The target is the regulatory protein RecX from Aeromicrobium.

Target sequence: MSPEELTSFAKEIVVRKLSERAHSRSDLAQALAKKQVPEGVVEATLDKFEVAGLIDDEEFARSWVQARQRGKGLSSRALAMELRRKGVDDEISKEVLSEIDPEAEVQAAHRLVQTKLRSMARFDDTTKIRRLTGMLARKGYSPQMAFDVVRQELGAEAQALDSM

Starting binder sequence: MSSREKYRVLFRSLRKSYEEIKKIDGSDAGKAKQKLEIFIRLILFLIENEESEGDDELIKKLKKLLKKAKKDFEALR

Folding the sequences together gives this model.
């Protein structure tokens, strides 16, 4: 392909992806590299989109965090790992994640446990603790927060039964 | 792939993206407005970059699509 054809090809791919959702610069660079676009063409193309404001890793990070927290209940620690895999600079990730309300994060963990408990009525407390703390660990919650949330929720369940 | 065929594929992709934005539930108007804003910036970028290459047919289609998107964007609250 000629340099002009490679540039047009790269532009087409980037426009198509951005028309569907926001992407990090690194994601777009990887997509172009998979299509055998030379690094020089990749960087020149992405520079043009970045100058135009169509690539913005801070804007991407905010959109990603909102969607992943709302959809999956991930902790800020898990979100940080996802952003790093997307090639977002650690300083940008730290700034974006500092905007998460710590109380909203704790409440998300409680909601995940409450929802899962509804399908666990037949399990003993030992099994409940193991599975619920494991679920929270997979979503990136610290062991201390995971145990505290699970203990509080199981305590509330036990007290509800006693007051019947 | 010819230049005309490549532009047809690109324009079809943009039309598809626009139609998906229009499907967003009215109760989620903020999401629709955000997606339209990005979409409008994409179209403007393409118009600026294609004017130097002289593809008048693509530019006409992009400007028509831009007009529709701007109308929808201003209609959202």
């Amino acid at each position: 392909m000629s340099p002009e054809e490679l540039t047009s090809f790269a532009k087409e791919i980037v426009v198509r992806k951005l028309s569907e959702r926001a992407h990090s610069r690194s994601d777009l660079a990887q997509a172009l590299a998979k299509k055998q676009v030379p690094e020089g063409v990749v960087e020149a193309t992405l520079d043009k989109f970045e100058v135009a404001g169509l690539i913005d890793d801070e804007e991407f990070a905010r959109s990603w965090v909102q969607a992943r927290q709302r959809g999956k209940g991930l902790s800020s620690r898990a979100l940080a790992m996802e952003l790093r895999r997307k090639g977002v600079d650690d300083e940008i990730s730290k700034e974006v994640l500092s905007e998460i309300d710590p109380e909203a994060e704790v409440q998300a963990a409680h909601r995940l446990v409450q929802t899962k408990l509804r399908s666990m009525a037949r399990f003993d407390d030992t099994t409940k603790i193991r599975r619920l703390t494991g679920m929270l660990a997979r979503k990136g919650y610290s062991p201390q927060m995971a145990f505290d949330v699970v203990r509080q929720e199981l305590g509330a369940e036990a007290q509800a039964l006693d007051s019947m | 792939m010819s230049s005309r065929e490549k532009y047809r594929v690109l324009f079809r992709s943009l039309r598809k993206s626009y139609e998906e934005i229009k499907k967003i539930d009215g109760s989620d108007a903020g999401k629709a407005k955000q997606k339209l804003e990005i979409f409008i910036r994409l179209i403007l970028f393409l118009i600026e970059n294609e004017e130097s290459e002289g593809d008048d047919e693509l530019i006409k289609k992009l400007k028509k699509l831009l007009k529709k998107a701007k109308k929808d964007f201003e209609a959202l609250r």

All structures and effects on binding described here are computed estimates, plausible but not measured.

## Candidate 1: positions 13, 42 and 45

S13T/L42P/F45I is predicted to bind far worse than the starting design, which remains the running best. In the starting binder, S13 in helix 1 only grazes the target's R16 and S19. In helix 2, L42 rests against the target's V15, S19 and L54, and F45 against its K48, F49, A52 and L54. The candidate has no reliable bound arrangement, so its contacts cannot be compared. Proline may disrupt helix 2, and isoleucine lacks the broad face of a ring, but the effects cannot be separated.

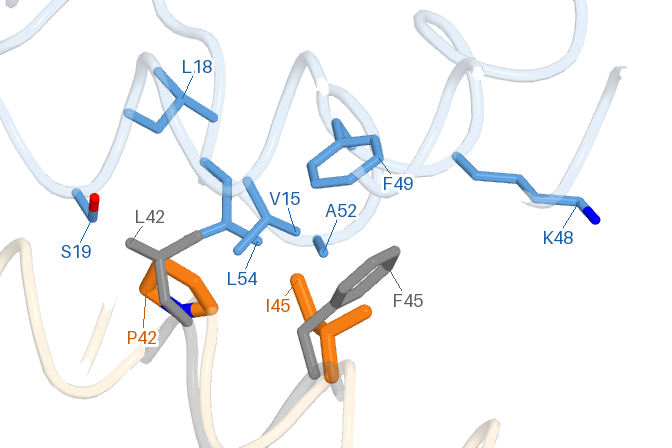
F45I and L42P, overlaid on the earlier design's pose near the target's V15, S19, F49 and L54, with old side chains gray, new ones orange and target residues blue. These views use one predicted model apiece and draw its polar contacts as dashes; the text goes by what most predictions agree on, which may be fewer bonds.

## Candidate 2: positions 6 and 17

K6R/S17N ranks higher and becomes the running best. Both replacements lie in binder helix 1. Where K6 simply lies against the target's E12, R6 forms a salt bridge with it and reaches the target's S8 and F9. N17 keeps the hydrogen bond that S17 makes to the backbone of target S19, though with less close packing. Binder Y7 also gains a hydrogen bond to target K11, and binder L10 meets target E12. Pairing arginine with an acidic side chain is a plausible source of the gain, but neither replacement is tested alone.

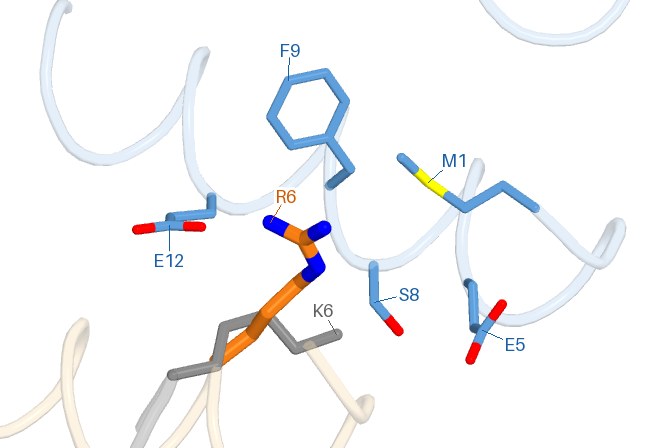
K6R beside the target's S8, F9 and E12.

## Candidate 3: positions 35, 38 and 68

K35R/I38L/K68E is predicted to boost binding, and all three replacements are carried forward. In binder helix 2, K35 and I38 make only marginal contact with the target's E20 and L18, respectively. R35 now hydrogen-bonds to the backbone of target E20, while L38 settles against the target's A22 and L54. Position 68, in helix 3, has no lasting contact with either charge.

Binder N17 gains a hydrogen bond to target S19 and contact with target E20, whereas binder R6 leaves the target's S8 and F9, and binder Y7 loses its bond to target K11. A closer fit around target residues 19 to 22 may outweigh these losses, though no single replacement can be credited.

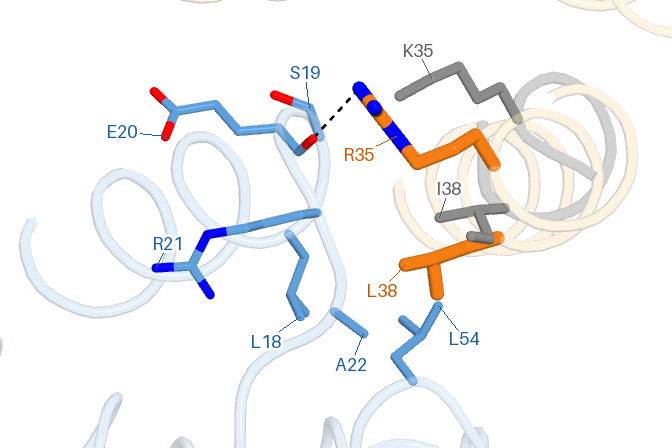
I38L and K35R near the target's E20, R21, A22 and L54.

## Candidate 4: position 45

With F45L, the design ranks far lower than the running best. The binder's F45 spans the target's F49, A52 and L54, but leucine retains only F49. Farther away, binder N17 loses its hydrogen bond to target S19, and both N17 and binder R35 lose their hold on target E20. A new contact between binder Y7 and target E12 does not compensate. Hydrophobicity alone appears insufficient here: the ring probably covers the patch in a way that seats the rest of the binder.

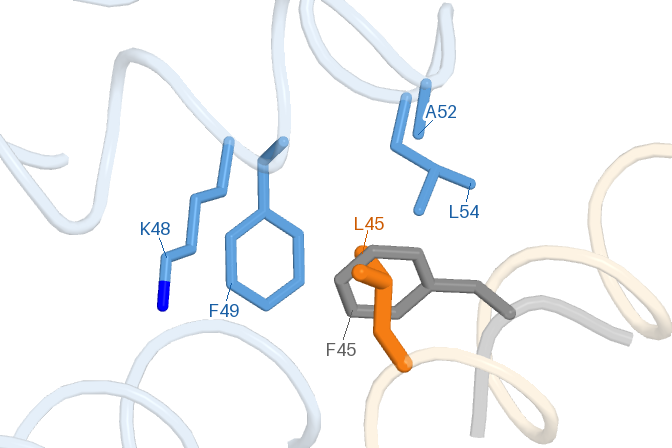
F45L among the target's K48, F49, A52 and L54.

## Candidate 5: positions 45, 46 and 50

F45L/L46I/E50Y is predicted to bind much worse, and is not kept. Besides removing the ring at binder position 45, it alters L46, which touches target V15, and removes the charge of E50, which forms a salt bridge with target K11. No dependable pose emerges. Because F45L is already very costly alone, the result says little about the other two replacements.

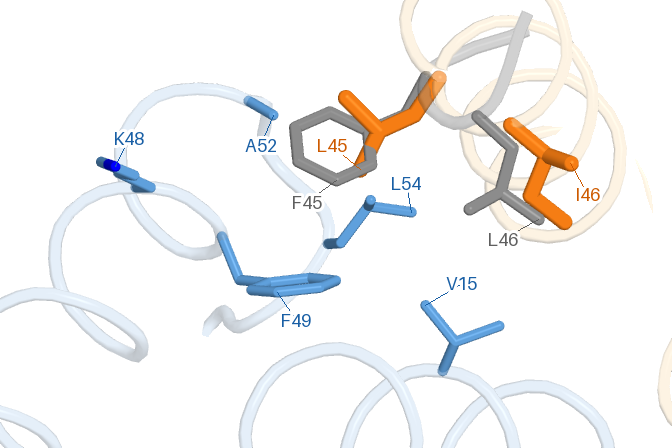
F45L and L46I near the target's V15, F49, A52 and L54.

## Candidate 6: position 42

L42F ranks far below the running best. Phenylalanine touches the same target residues as leucine, namely V15, L18, S19 and L54, but the binder shifts. Binder L14 comes against target S19, while binder N17 loses its packing with the target's S19 and E20 and a hydrogen bond to S19. The likely explanation is that leucine already fills this space, and the larger ring fits only by displacing the binder.

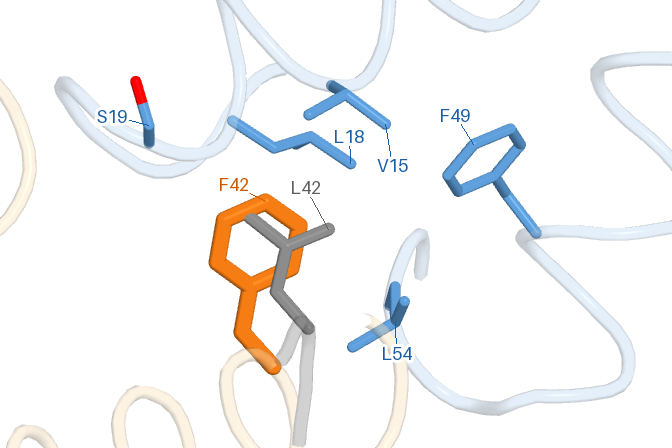
L42F surrounded by the target's V15, L18, S19 and L54.

## Candidate 7: position 35

R35H leaves predicted binding about the same, so the running best keeps arginine. Histidine preserves the hydrogen bond to the backbone of target E20 and adds contact with the target's E20 and R21. As histidine is usually neutral, donating a hydrogen bond may matter more here than carrying a full positive charge.

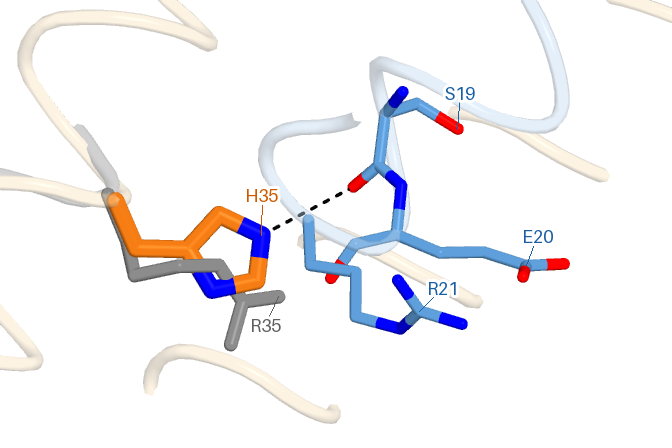
R35H beside the target's S19, E20 and R21.

## Candidate 8: positions 28 and 45

D28S/F45V is predicted to diminish binding sharply and is set aside. Binder position 28 lies in a loop, with no persistent target contact before or after. V45 keeps target F49 but falls short of A52 and L54, and the binder moves. Its R41 gains a hydrogen bond to the backbone of target A52, but N17 loses a hydrogen bond to target S19, and N17 and R35 both detach from target E20. The pattern resembles that of F45L, pointing to the missing ring as at least part of the cause.

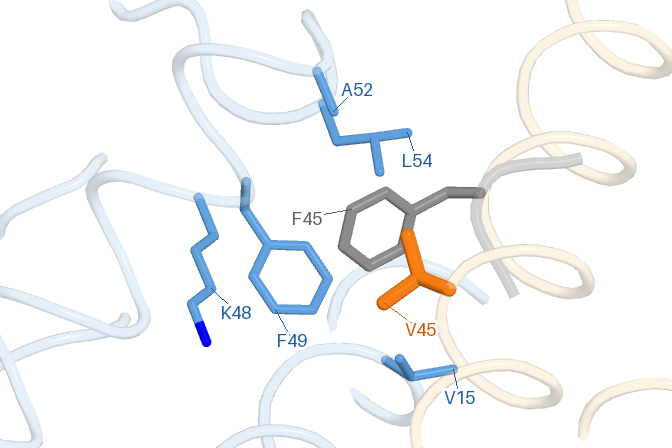
F45V near the target's F49, A52 and L54.

## Candidate 9: positions 7 and 35

The Y7R/R35E candidate ranks lower, leaving the running best unchanged. Binder Y7 only brushes the target's S8 and K11, whereas R7 forms a salt bridge with target E12, against which binder R6 no longer packs. E35 loses the hydrogen bond to the backbone of target E20 and makes no stable contact. Unlike arginine or histidine, a charged glutamate cannot donate that bond, and E20 may repel it. Competition between the neighbouring arginines for E12 could also contribute.

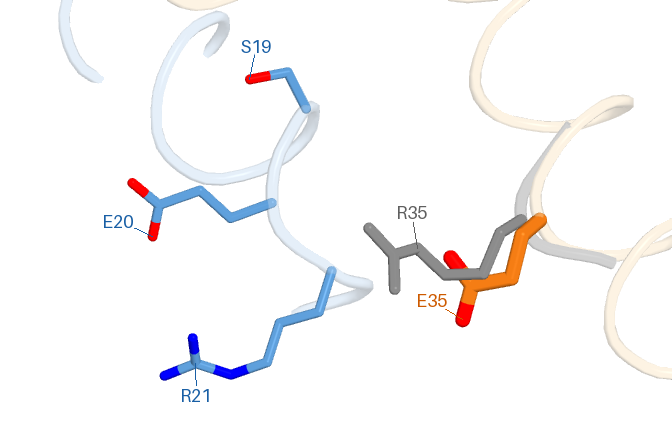
R35E next to the target's S19, E20 and R21.

## Candidate 10: position 45

F45V alone is predicted to bind worse, and the running best stands. Valine again reaches only target F49, giving up A52 and L54. Binder helix 1 trades contacts: R6, V9 and L14 meet the target's F9, R16 and V15, respectively, while R6 loses packing with target E12 and N17 loses its contact with target E20 and a hydrogen bond to target S19. This supports the need for a ring at position 45. The drop is smaller than with D28S/F45V, so D28S may add a cost that its contacts do not explain.

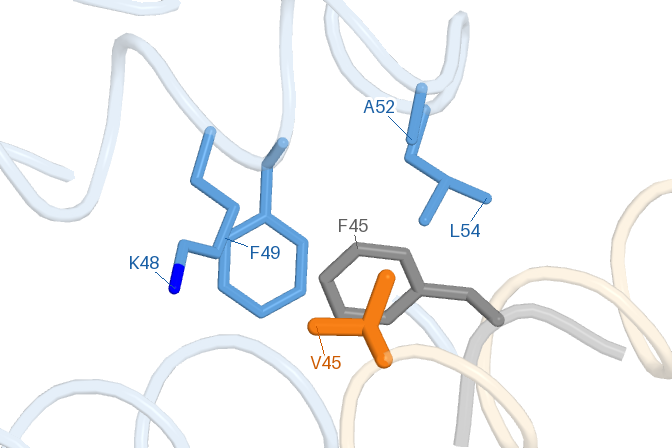
F45V facing the target's K48, F49, A52 and L54.

## Candidate 11: position 10

L10F ranks lower and is not retained. In binder helix 1, L10 sits against target V15. Phenylalanine keeps that contact and extends to target E12, while binder R6 loses its packing there. Binder R35 also gains a hydrogen bond to the backbone of target S19. The ring may crowd R6 and put a nonpolar surface beside a charged group, so the added contact need not be favorable.

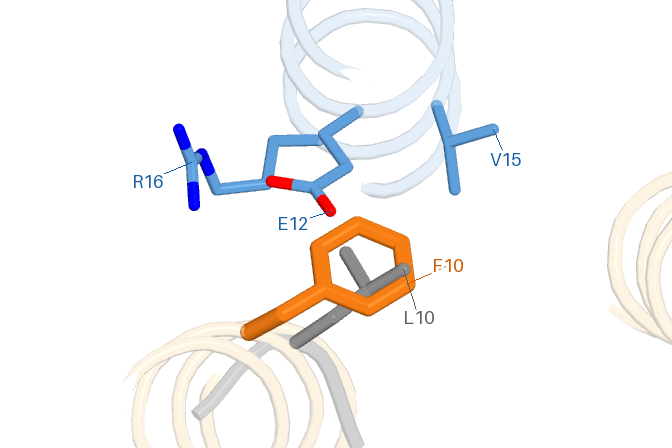
L10F beside the target's E12, V15 and R16.

## Candidate 12: positions 38, 42 and 45

For L38I/L42R/F45W, predicted binding is far worse, and the running best is unchanged. The original binder residues all converge on target L54, and the candidate cannot be placed on the target with confidence. Arginine brings a charge into the largely nonpolar space by the target's V15 and L18, tryptophan may be too bulky for the F49 patch, and isoleucine may lose leucine's reach to A22. Any of these could contribute.

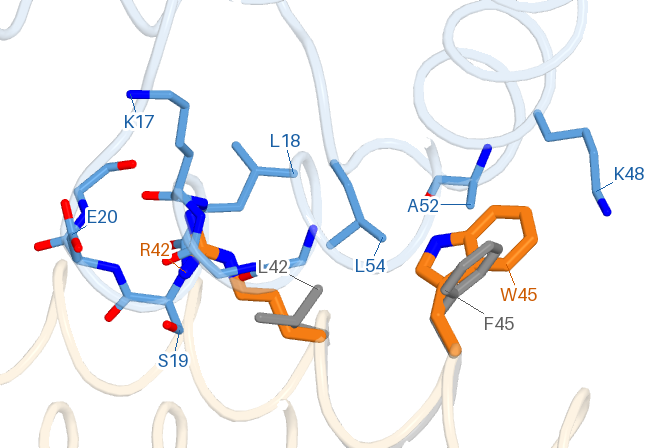
F45W and L42R, overlaid on the earlier design's pose near the target's V15, L18, S19, A52 and L54.

## Candidate 13: positions 34 and 50

Q34E/E50A ranks level with the running best and is not adopted. In binder helix 2, E34 forms a hydrogen bond with target S63, which Q34 scarcely reaches, while A50 gives up the salt bridge between E50 and target K11. The gain and loss may cancel, or both interactions may matter little.

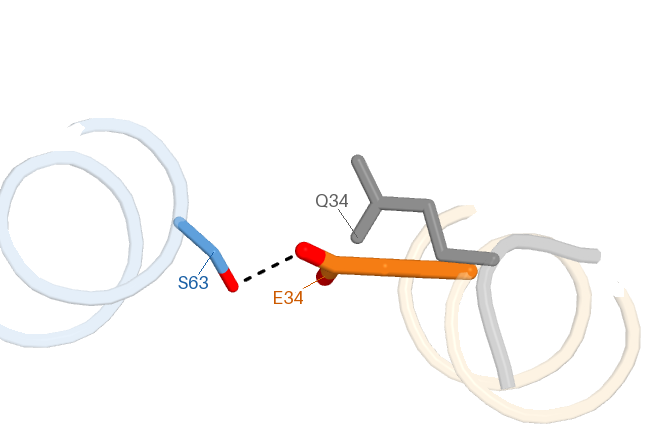
Q34E beside the target's S63.

## Candidate 14: position 45

F45Y is predicted to bind better and becomes the running best. Tyrosine touches the same target residues as phenylalanine: F49, A52 and L54. It preserves the ring that leucine and valine lack, with less bulk than tryptophan. Its hydroxyl makes no identified hydrogen bond to the target, so the contacts do not explain the advantage over phenylalanine.

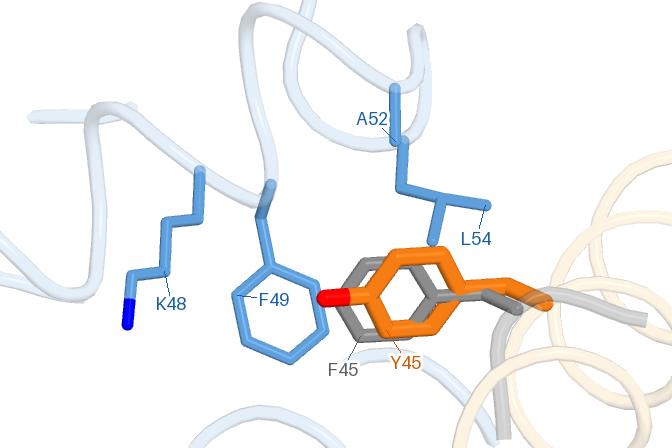
F45Y among the target's K48, F49, A52 and L54.

## Candidate 15: positions 20 and 49

E20A/N49E makes no appreciable difference to predicted binding, and is not carried forward. Position 20 in binder helix 1 has no sustained target contact as either residue. In helix 2, E49 turns the faint contact of N49 with target K11 into a salt bridge. Binder E50 already pairs with that lysine, which may be why another acidic partner adds little.

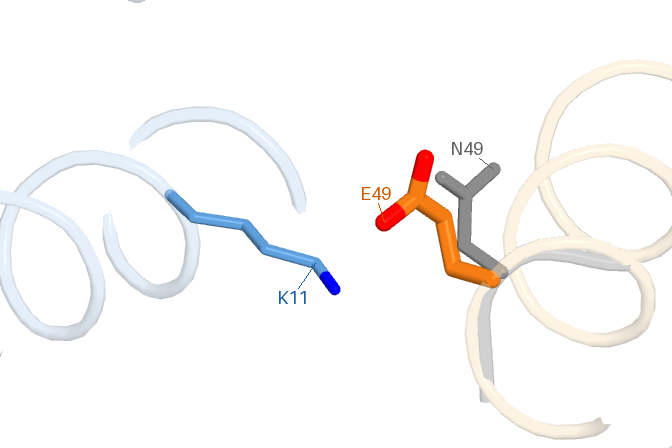
N49E beside the target's K11.

## What the target favors

The overall best is candidate 14, which carries K6R/S17N/K35R/I38L/F45Y/K68E. It ranks far higher than the starting design, and its interface is predicted with confidence.

Final binder sequence: MSSRERYRVLFRSLRKNYEEIKKIDGSDAGKAKQRLELFIRLILYLIENEESEGDDELIKKLKKLLKEAKKDFEALR

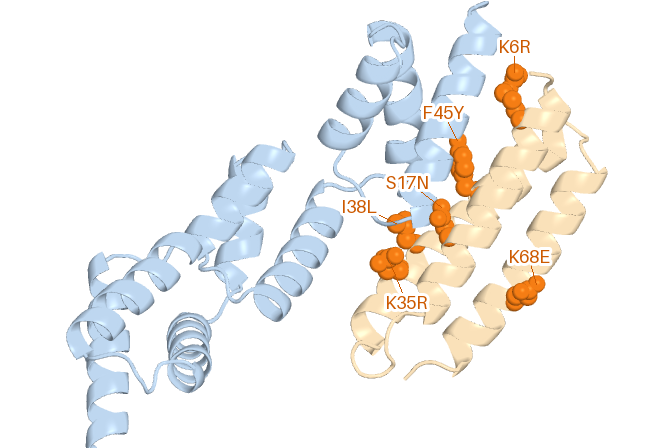
The whole final complex, with the target pale blue, the binder pale orange and side chains that differ from the start shown as orange spheres.

The predictions favor a closely fitted hydrophobic center built on binder helix 2. Position 45 calls for a six-membered aromatic ring over the target's F49, A52 and L54, with tyrosine ahead of phenylalanine. Position 42 is best served, among the residues tried, by leucine against the target's V15, L18, S19 and L54. Binder L10 and L46 flank target V15, and L38 meets target A22.

Around this center, the favored design is polar. Binder R6 pairs with target E12, and N17 hydrogen-bonds to target S19, an interaction weakened in several lower-ranking candidates. Arginine and histidine serve about equally at position 35, by the target's E20 and R21. The unvaried binder R41 engages the target's G53 backbone and E59, while further acidic pairing with target K11 brings no evident gain.

The predictions argue against smaller aliphatic side chains at binder position 45 and against phenylalanine at 10 or 42. Proline or arginine at 42, tryptophan at 45 and glutamate at 35 also look unfavorable, although each appears only alongside other replacements.